The target is the crAss001_48 related protein from Weeksellaceae.

Target sequence: MNDIQSVIDRLENINANLENPHMPDAIHVEALKEIIPEVIQELKEMKNKKSIALYPHQERVVIELKELTKKRDDLLAFFDTPTCKGMENQDQNLLTIQLEIMDSYIRILEVRIDRFHELNYKEQNPSPKNKIC

Starting minibinder: SRAARRLFRALRRADGSANTIYFGAYLLYLYRRNGGRFTEEDTEKALSLFPFDPKTRRTLRRIMRRFAREQ

The two are predicted to dock like this:
């Protein structure tokens, strides 16, 4: 659930505070001693979740993402060609819409794959709350 | 060190952002230099140093008022 962007945002926020000239060094030391272990733990958890193996049906979604991404990149490159620039405007518009649909689908597949890693991690590391006691 | 653990635990539950942790670090710095007291004056000074939105300011103010009452 912790995405890489949220870690980047936290690191940028830390860097902004480090550039504050009105903060004594002792405050920076105190704050960083609280923040850095949390960032390290978050990165370790992301690494562990990503290392969880996928089931075959989940792997097929990874393959679909790779194939779709290649087709999307090829379409994007085609927009720069003289052949594309010579097309009727309505046909260029249809390709632009197609690209937008492909981008949306790619985003969905990426989210689904992240969910596979999370779900498989939870399956291998069940919460104590789910145990009969 | 017990005051620090209590403070950062409460602040993490509220927001956990880097600005909120620095807010806490600033207040802890003043706490240690001002005879072990959290004061509303110091809280307002700390709030003025960071670009918190109004909802977050209210939440942090509420937390620090609780800490001031309990000491």
């Amino acid at each position: 659930m912790n995405d890489i962007q949220s870690v980047i945002d936290r690191l940028e926020n830390i860097n902004a505070n480090l550039e504050n000239p009105h903060m004594p060094d002792a405050i920076h030391v105190e704050a960083l001693k609280e923040i850095i272990p949390e960032v390290i733990q978050e990165l370790k958890e992301m690494k562990n979740k990503k290392s969880i193996a996928l089931y075959p049906h989940q792997e097929r979604v990874v393959i679909e993402l790779k194939e779709l991404t290649k087709k999307r990149d090829d379409l994007l490159a085609f927009f720069d060609t003289p052949t594309c620039k010579g097309m009727e405007n309505q046909d260029q518009n249809l390709l632009t819409i197609q690209l937008e649909i492909m981008d949306s689908y790619i985003r969905i597949l990426e989210v689904r794959i992240d969910r596979f890693h999370e779900l498989n991690y939870k399956e291998q590391n069940p919460s104590p709350k789910n145990k009969i006691c | 060190s017990r005051a620090a653990r209590r403070l950062f635990r409460a602040l993490r539950r509220a927001d956990g952002s880097a600005n909120t942790i620095y807010f806490g670090a600033y207040l802890l710095y003043l706490y240690r230099r001002n005879g072990g007291r959290f004061t509303e004056e110091d809280t307002e000074k700390a709030l003025s140093l960071f670009p918190f939105d109004p909802k977050t300011r209210r939440t942090l103010r509420r937390i620090m008022r609780r800490f001031a009452r309990e000491q």

All structures here are computed models, so read every effect on binding as a prediction rather than a measurement.

## Round 1: position 12

The swap is R to E at position 12, in the binder's first helix, and predicted affinity decreases. R12 forms salt bridges with the target's E34 and E38 and hydrogen bonds to the backbone of E34. The variant cannot be placed reliably on the target, probably because a glutamate here turns attraction into repulsion.

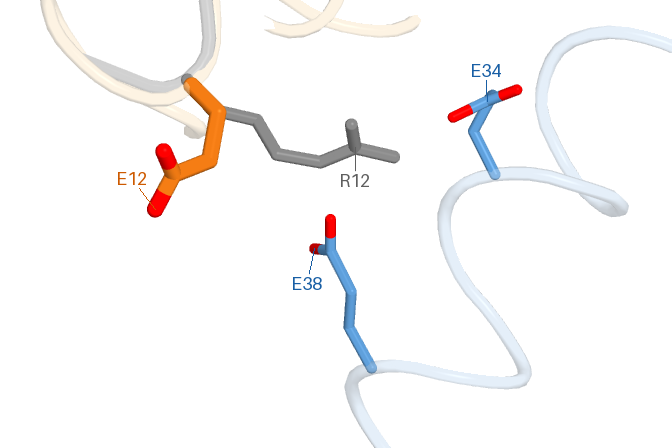
R to E at position 12, overlaid on the earlier pose near E34 and E38, with the old side chain gray, the new one orange and target residues blue. Throughout, dashed lines are the polar contacts of just the one model drawn; the description keeps to bonds found in a majority of the models.

## Round 2: position 25

Changing A to Q at position 25 is expected to hurt. A25 sits in the binder's second helix, its methyl group resting against the target's E30 and A31. With glutamine, no dependable binding mode emerges. The likely problem is space, since a longer side chain could hold the helices apart.

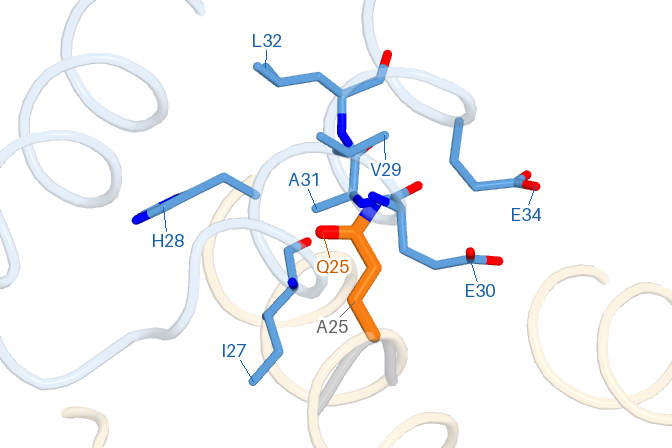
A to Q at position 25, overlaid on the earlier pose beside target residues including E30 and A31.

## Round 3: position 32

With R to G at position 32, the design ranks lower. R32, further along the second helix, makes a salt bridge with the target's E30. Glycine cannot make that pairing and also tends to destabilize helices. Either could matter, and the modeled complex is too uncertain to separate them.

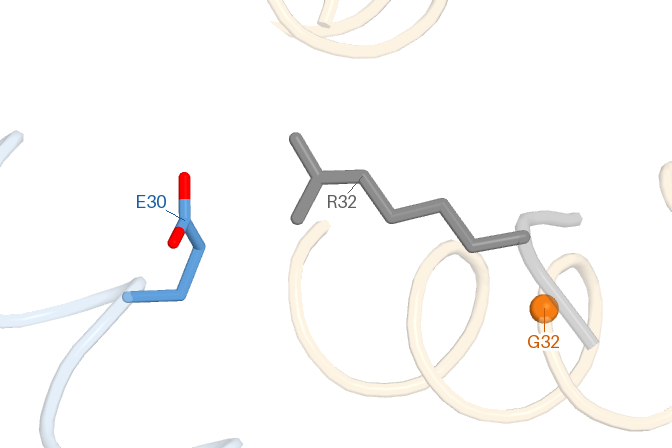
R to G at position 32, with the target's E30.

## Round 4: positions 22 and 50

This round combines Y to W at position 22 with F to I at position 50, and predicted binding is weaker. Y22, in the second helix, lies against the target's N17, I27, H28, A31 and I35 and hydrogen bonds to H28. F50, in a loop, touches the target's M23. The variant has no trustworthy placement, and neither swap can be blamed individually.

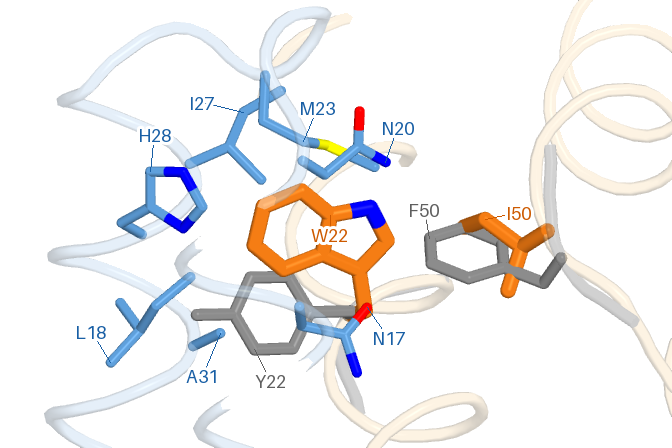
Y to W at position 22 and F to I at position 50, overlaid on the earlier pose near the target's N17, M23, I27, H28 and A31.

## Round 5: position 28

Swapping L to Q at position 28 gives what is expected to be a weaker binder. The binder's L28 leans on the target's E30, whose side chain has a nonpolar stretch beneath its charge. Glutamine may cover that stretch less well, though its contacts are too uncertain to check.

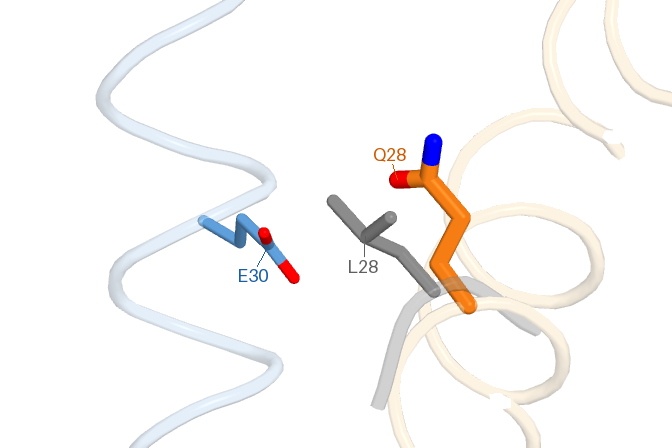
L to Q at position 28, with the target's E30.

## Round 6: positions 16 and 29

The swaps are G to A at position 16 and Y to Q at position 29, and predicted affinity decreases. G16, in a binder loop, only grazes the target's R10, while Y29 in the second helix covers the target's P24, A26 and I27. The variant finds no convincing fit. Taking a ring off that nonpolar patch is a plausible cause, but the loop swap could contribute.

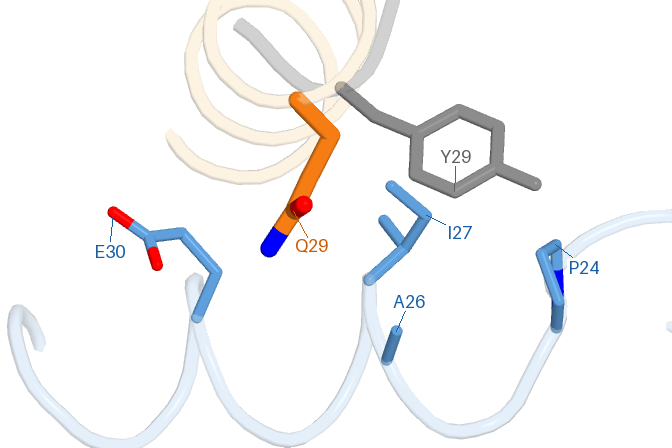
Y to Q at position 29, near the target's P24, A26, I27 and E30.

## Round 7: position 12

Trying R to K at position 12 leaves the ranking about the same. Lysine keeps the salt bridges to the target's E34 and E38 and still rests against E38, although the hydrogen bond to the E34 backbone goes. Together with round 1, this suggests that positive charge matters more than arginine's particular shape. R12 stays.

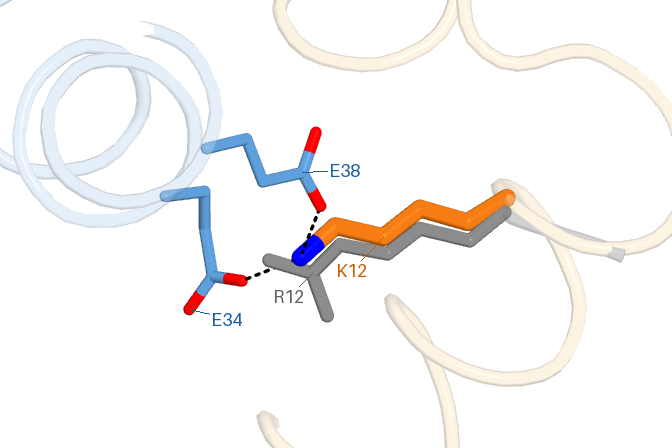
R to K at position 12, with the target's E34 and E38.

## Round 8: positions 22 and 25

Pairing Y to L at position 22 with A to S at position 25 is expected to hurt. Leucine lacks Y22's broad ring and cannot supply its hydrogen bond to the target's H28. Serine adds a hydroxyl where A25 meets the target's E30 and A31. Either could be responsible, and there is no reliable model of the complex to settle it.

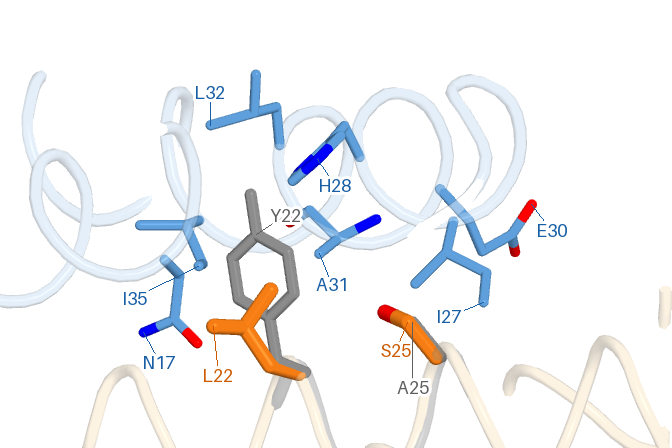
Y to L at position 22 and A to S at position 25, overlaid on the earlier pose near target residues including H28, E30 and A31.

## Round 9: positions 28, 29 and 32

The second helix takes L to F at position 28, Y to E at position 29 and R to H at position 32. The variant ranks lower. Originally, L28 and R32 engage the target's E30 and Y29 covers its P24, A26 and I27. The new arrangement is uncertain, but trading a ring for an acid and losing most of a positive charge both look unfavorable near E30. The starting sequence remains the working design.

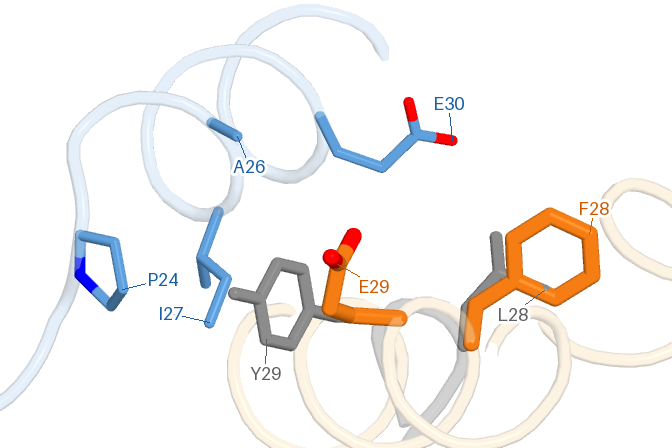
L to F at position 28 and Y to E at position 29, near the target's P24, A26, I27 and E30.

## Round 10: positions 22, 30 and 49

Here the swaps are Y to W at position 22, L to Y at position 30 and L to Y at position 49. Predicted binding is much stronger, and this becomes the working design.

W22 retains the contacts with the target's N17, H28 and A31, including the H28 hydrogen bond. It gives up I27 and I35 but reaches I14, L18, M23 and L32, a hydrophobic surface well suited to a large indole ring. Y30 brushes the target's P24 and I27, where leucine had no consistent contact. In the third helix, Y49 settles against the target's H22 and M23, whereas L49 only skimmed M23. The binder's N19 also now hydrogen bonds to the target's N13 in place of an earlier backbone bond.

W22 is tempting to credit, but it also appears in the lower-ranked variant of round 4, so the gain belongs to the combination.

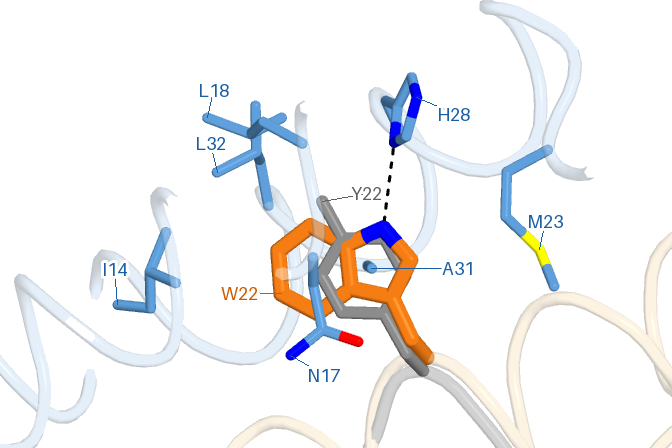
Y to W at position 22, among the target's I14, N17, L18, M23, H28, A31 and L32.

## Round 11: position 21

With I to V at position 21, predicted affinity is essentially unchanged. In the working design, I21 in the second helix touches the target's A31. Valine touches both A31 and I35, while W22 loses its packing against the target's H28. Either branched hydrophobic residue seems to fit, and I21 stays for now.

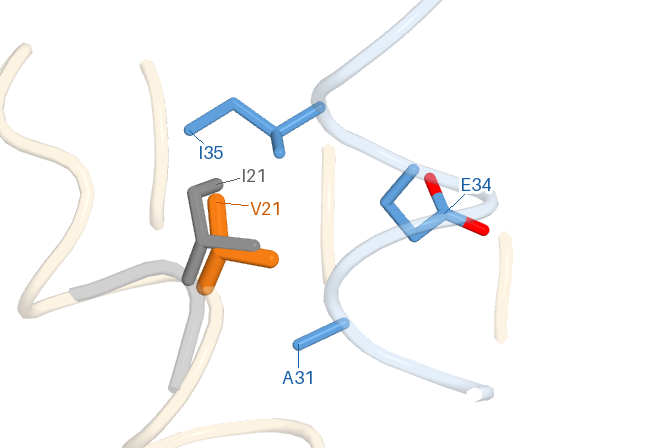
I to V at position 21, with the target's A31, E34 and I35.

## Round 12: position 32

Swapping R to Q at position 32 is expected to make little difference. The salt bridge to the target's E30 disappears, and glutamine forms no lasting contact in its place. The bridge therefore looks dispensable here. Glycine's cost in round 3 may reflect helix stability, or a starting interface that depended more on the bridge. R32 is retained.

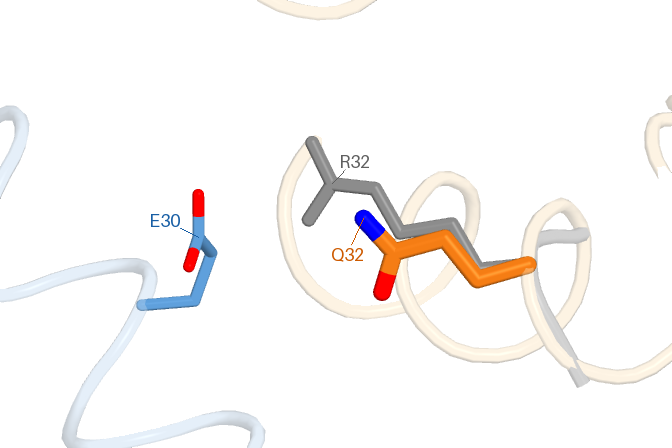
R to Q at position 32, with the target's E30.

## Round 13: positions 18 and 19

Combining A to L at position 18 with N to T at position 19, predicted affinity decreases sharply. Early in the second helix, A18 nestles against the target's N13 and I14, with a backbone hydrogen bond to N13, while N19 hydrogen bonds to the target's N13 and N17. The variant no longer docks convincingly. Leucine may be too bulky, threonine may be too short to keep those bonds, or both.

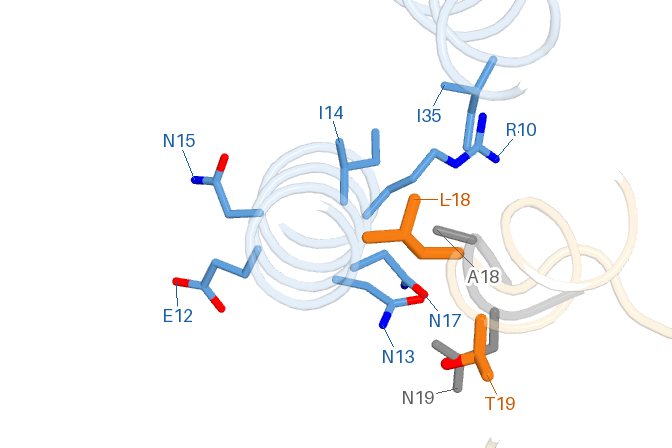
A to L at position 18 and N to T at position 19, overlaid on the earlier pose near target residues including N13, I14 and N17.

## Round 14: positions 16 and 21

This round brings G to R at position 16 and I to V at position 21, and the result is expected to be a stronger binder. Where G16 had no stable contact, R16 forms a salt bridge with the target's E38, despite also coming near its positively charged R10. V21 adds the target's E34 and I35 to the A31 contact. Meanwhile, R12 stops packing against E38, and W22 against H28.

Since the valine swap alone was neutral in round 11, the arginine probably drives the gain. Both carry into the working design.

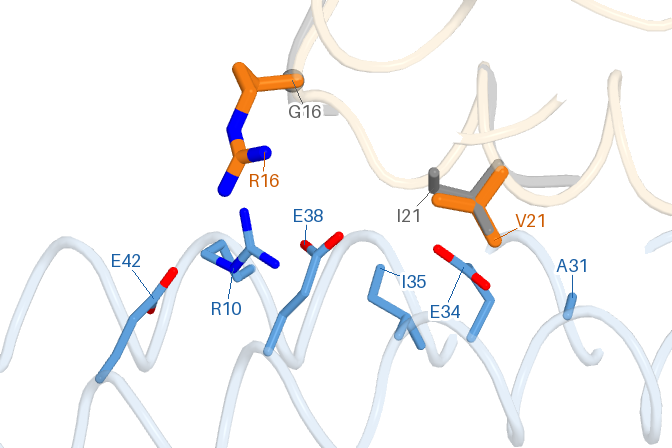
G to R at position 16 and I to V at position 21, with target residues including R10, A31, E34, I35 and E38.

## Round 15: positions 18 and 49

With A to H at position 18 and Y to F at position 49, the design ranks far lower. Histidine puts a ring into A18's snug spot against the target's N13 and I14. Phenylalanine keeps the ring that Y49 lays on the target's H22 and M23 but drops its hydroxyl. No credible complex results. Crowding at position 18 would explain both this and round 13, though neither tests it alone.

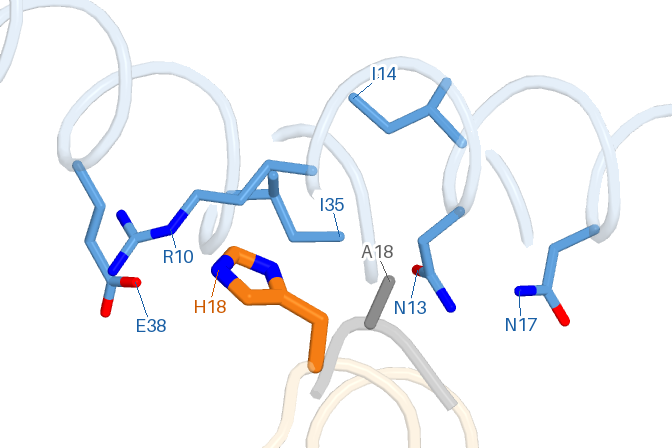
A to H at position 18, near target residues including N13, I14 and N17.

## Round 16: position 25

Changing A to Y at position 25 is expected to hurt badly. Tyrosine keeps alanine's contacts with the target's I27, E30 and A31 and adds packing and a hydrogen bond with E34. W22 even regains its packing on H28. However, the binder's F8 loses the target's E34, its L28 loses E30, and the salt bridge from R16 to E38 breaks. As with glutamine in round 2, extra bulk seems to disturb the surrounding fit.

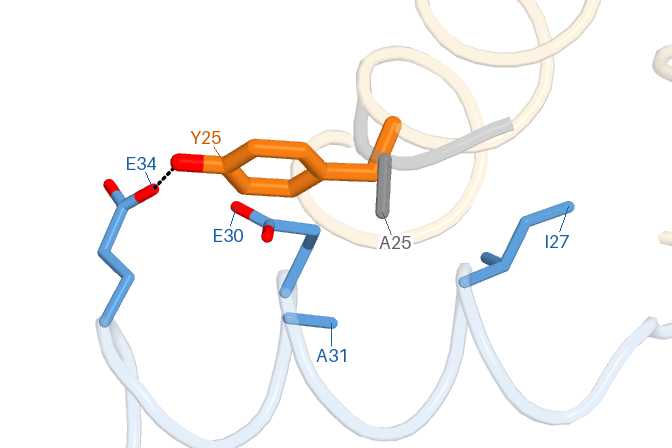
A to Y at position 25, with the target's I27, E30, A31 and E34.

## Round 17: position 50

The swap is F to I at position 50, and predicted affinity increases. Isoleucine touches the target's M23 just as phenylalanine did, so the differences lie nearby. W22 now packs against M23, while Y49 leaves M23 and gains a backbone hydrogen bond to the target's N20. The smaller side chain may let its neighbors settle better against this target loop. The swap is kept, and its presence in round 4's weaker pair suggests that context matters.

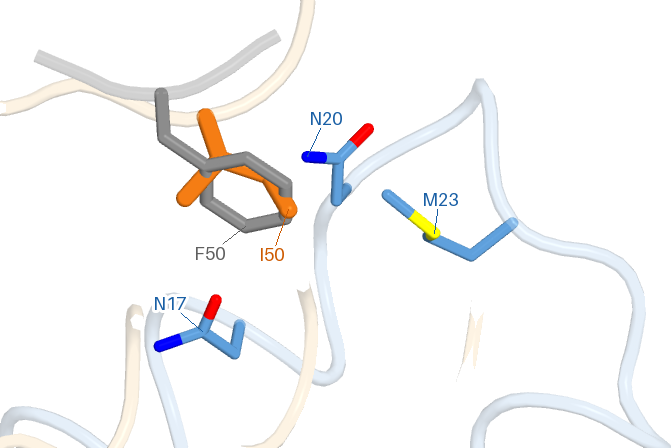
F to I at position 50, near the target's N17, N20 and M23.

## What the predictions favor

The best design overall comes from round 17 and ranks far above the start, with a confidently modeled interface. It carries R16, V21, W22, Y30, Y49 and I50.

Final sequence: SRAARRLFRALRRADRSANTVWFGAYLLYYYRRNGGRFTEEDTEKALSYIPFDPKTRRTLRRIMRRFAREQ

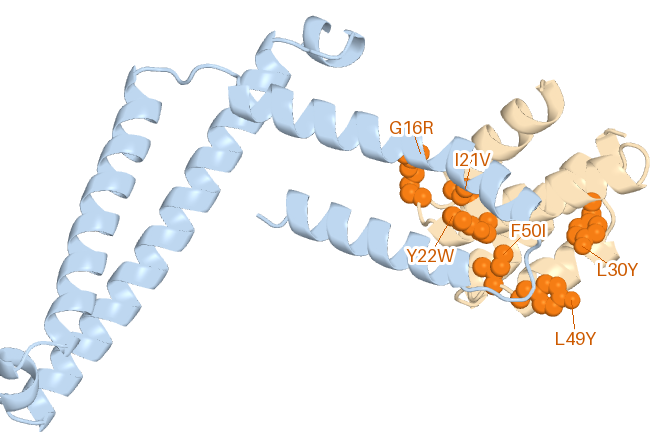
The whole final complex, with the target pale blue, the binder pale orange and side chains that differ from the start as orange spheres.

The binder's second helix carries most of the interface. The predictions favor a large aromatic at position 22, with tryptophan, introduced alongside Y30 and Y49, filling the target surface around I14, L18, H28 and L32. The rings of Y26 and Y29 cover the target's stretch from M23 to I27, with Y49 and I50 against its H22 and M23. Valine or isoleucine suits position 21, and N19 supplies hydrogen bonds to the target's N13 and N17.

Positive charge is favored at binder positions 12 and 16, where both arginines end up paired with the target's E38 despite the nearby R10. The salt bridge from position 32 to the target's E30 appears optional once the round 10 swaps are in.

The predictions argue against an acid at binder position 12, glutamine at 28 and glycine at 32, and more tentatively against losing the ring at 29. Above all, they favor keeping alanine at position 25, and probably at 18, where the helices seem to meet too closely for a larger side chain.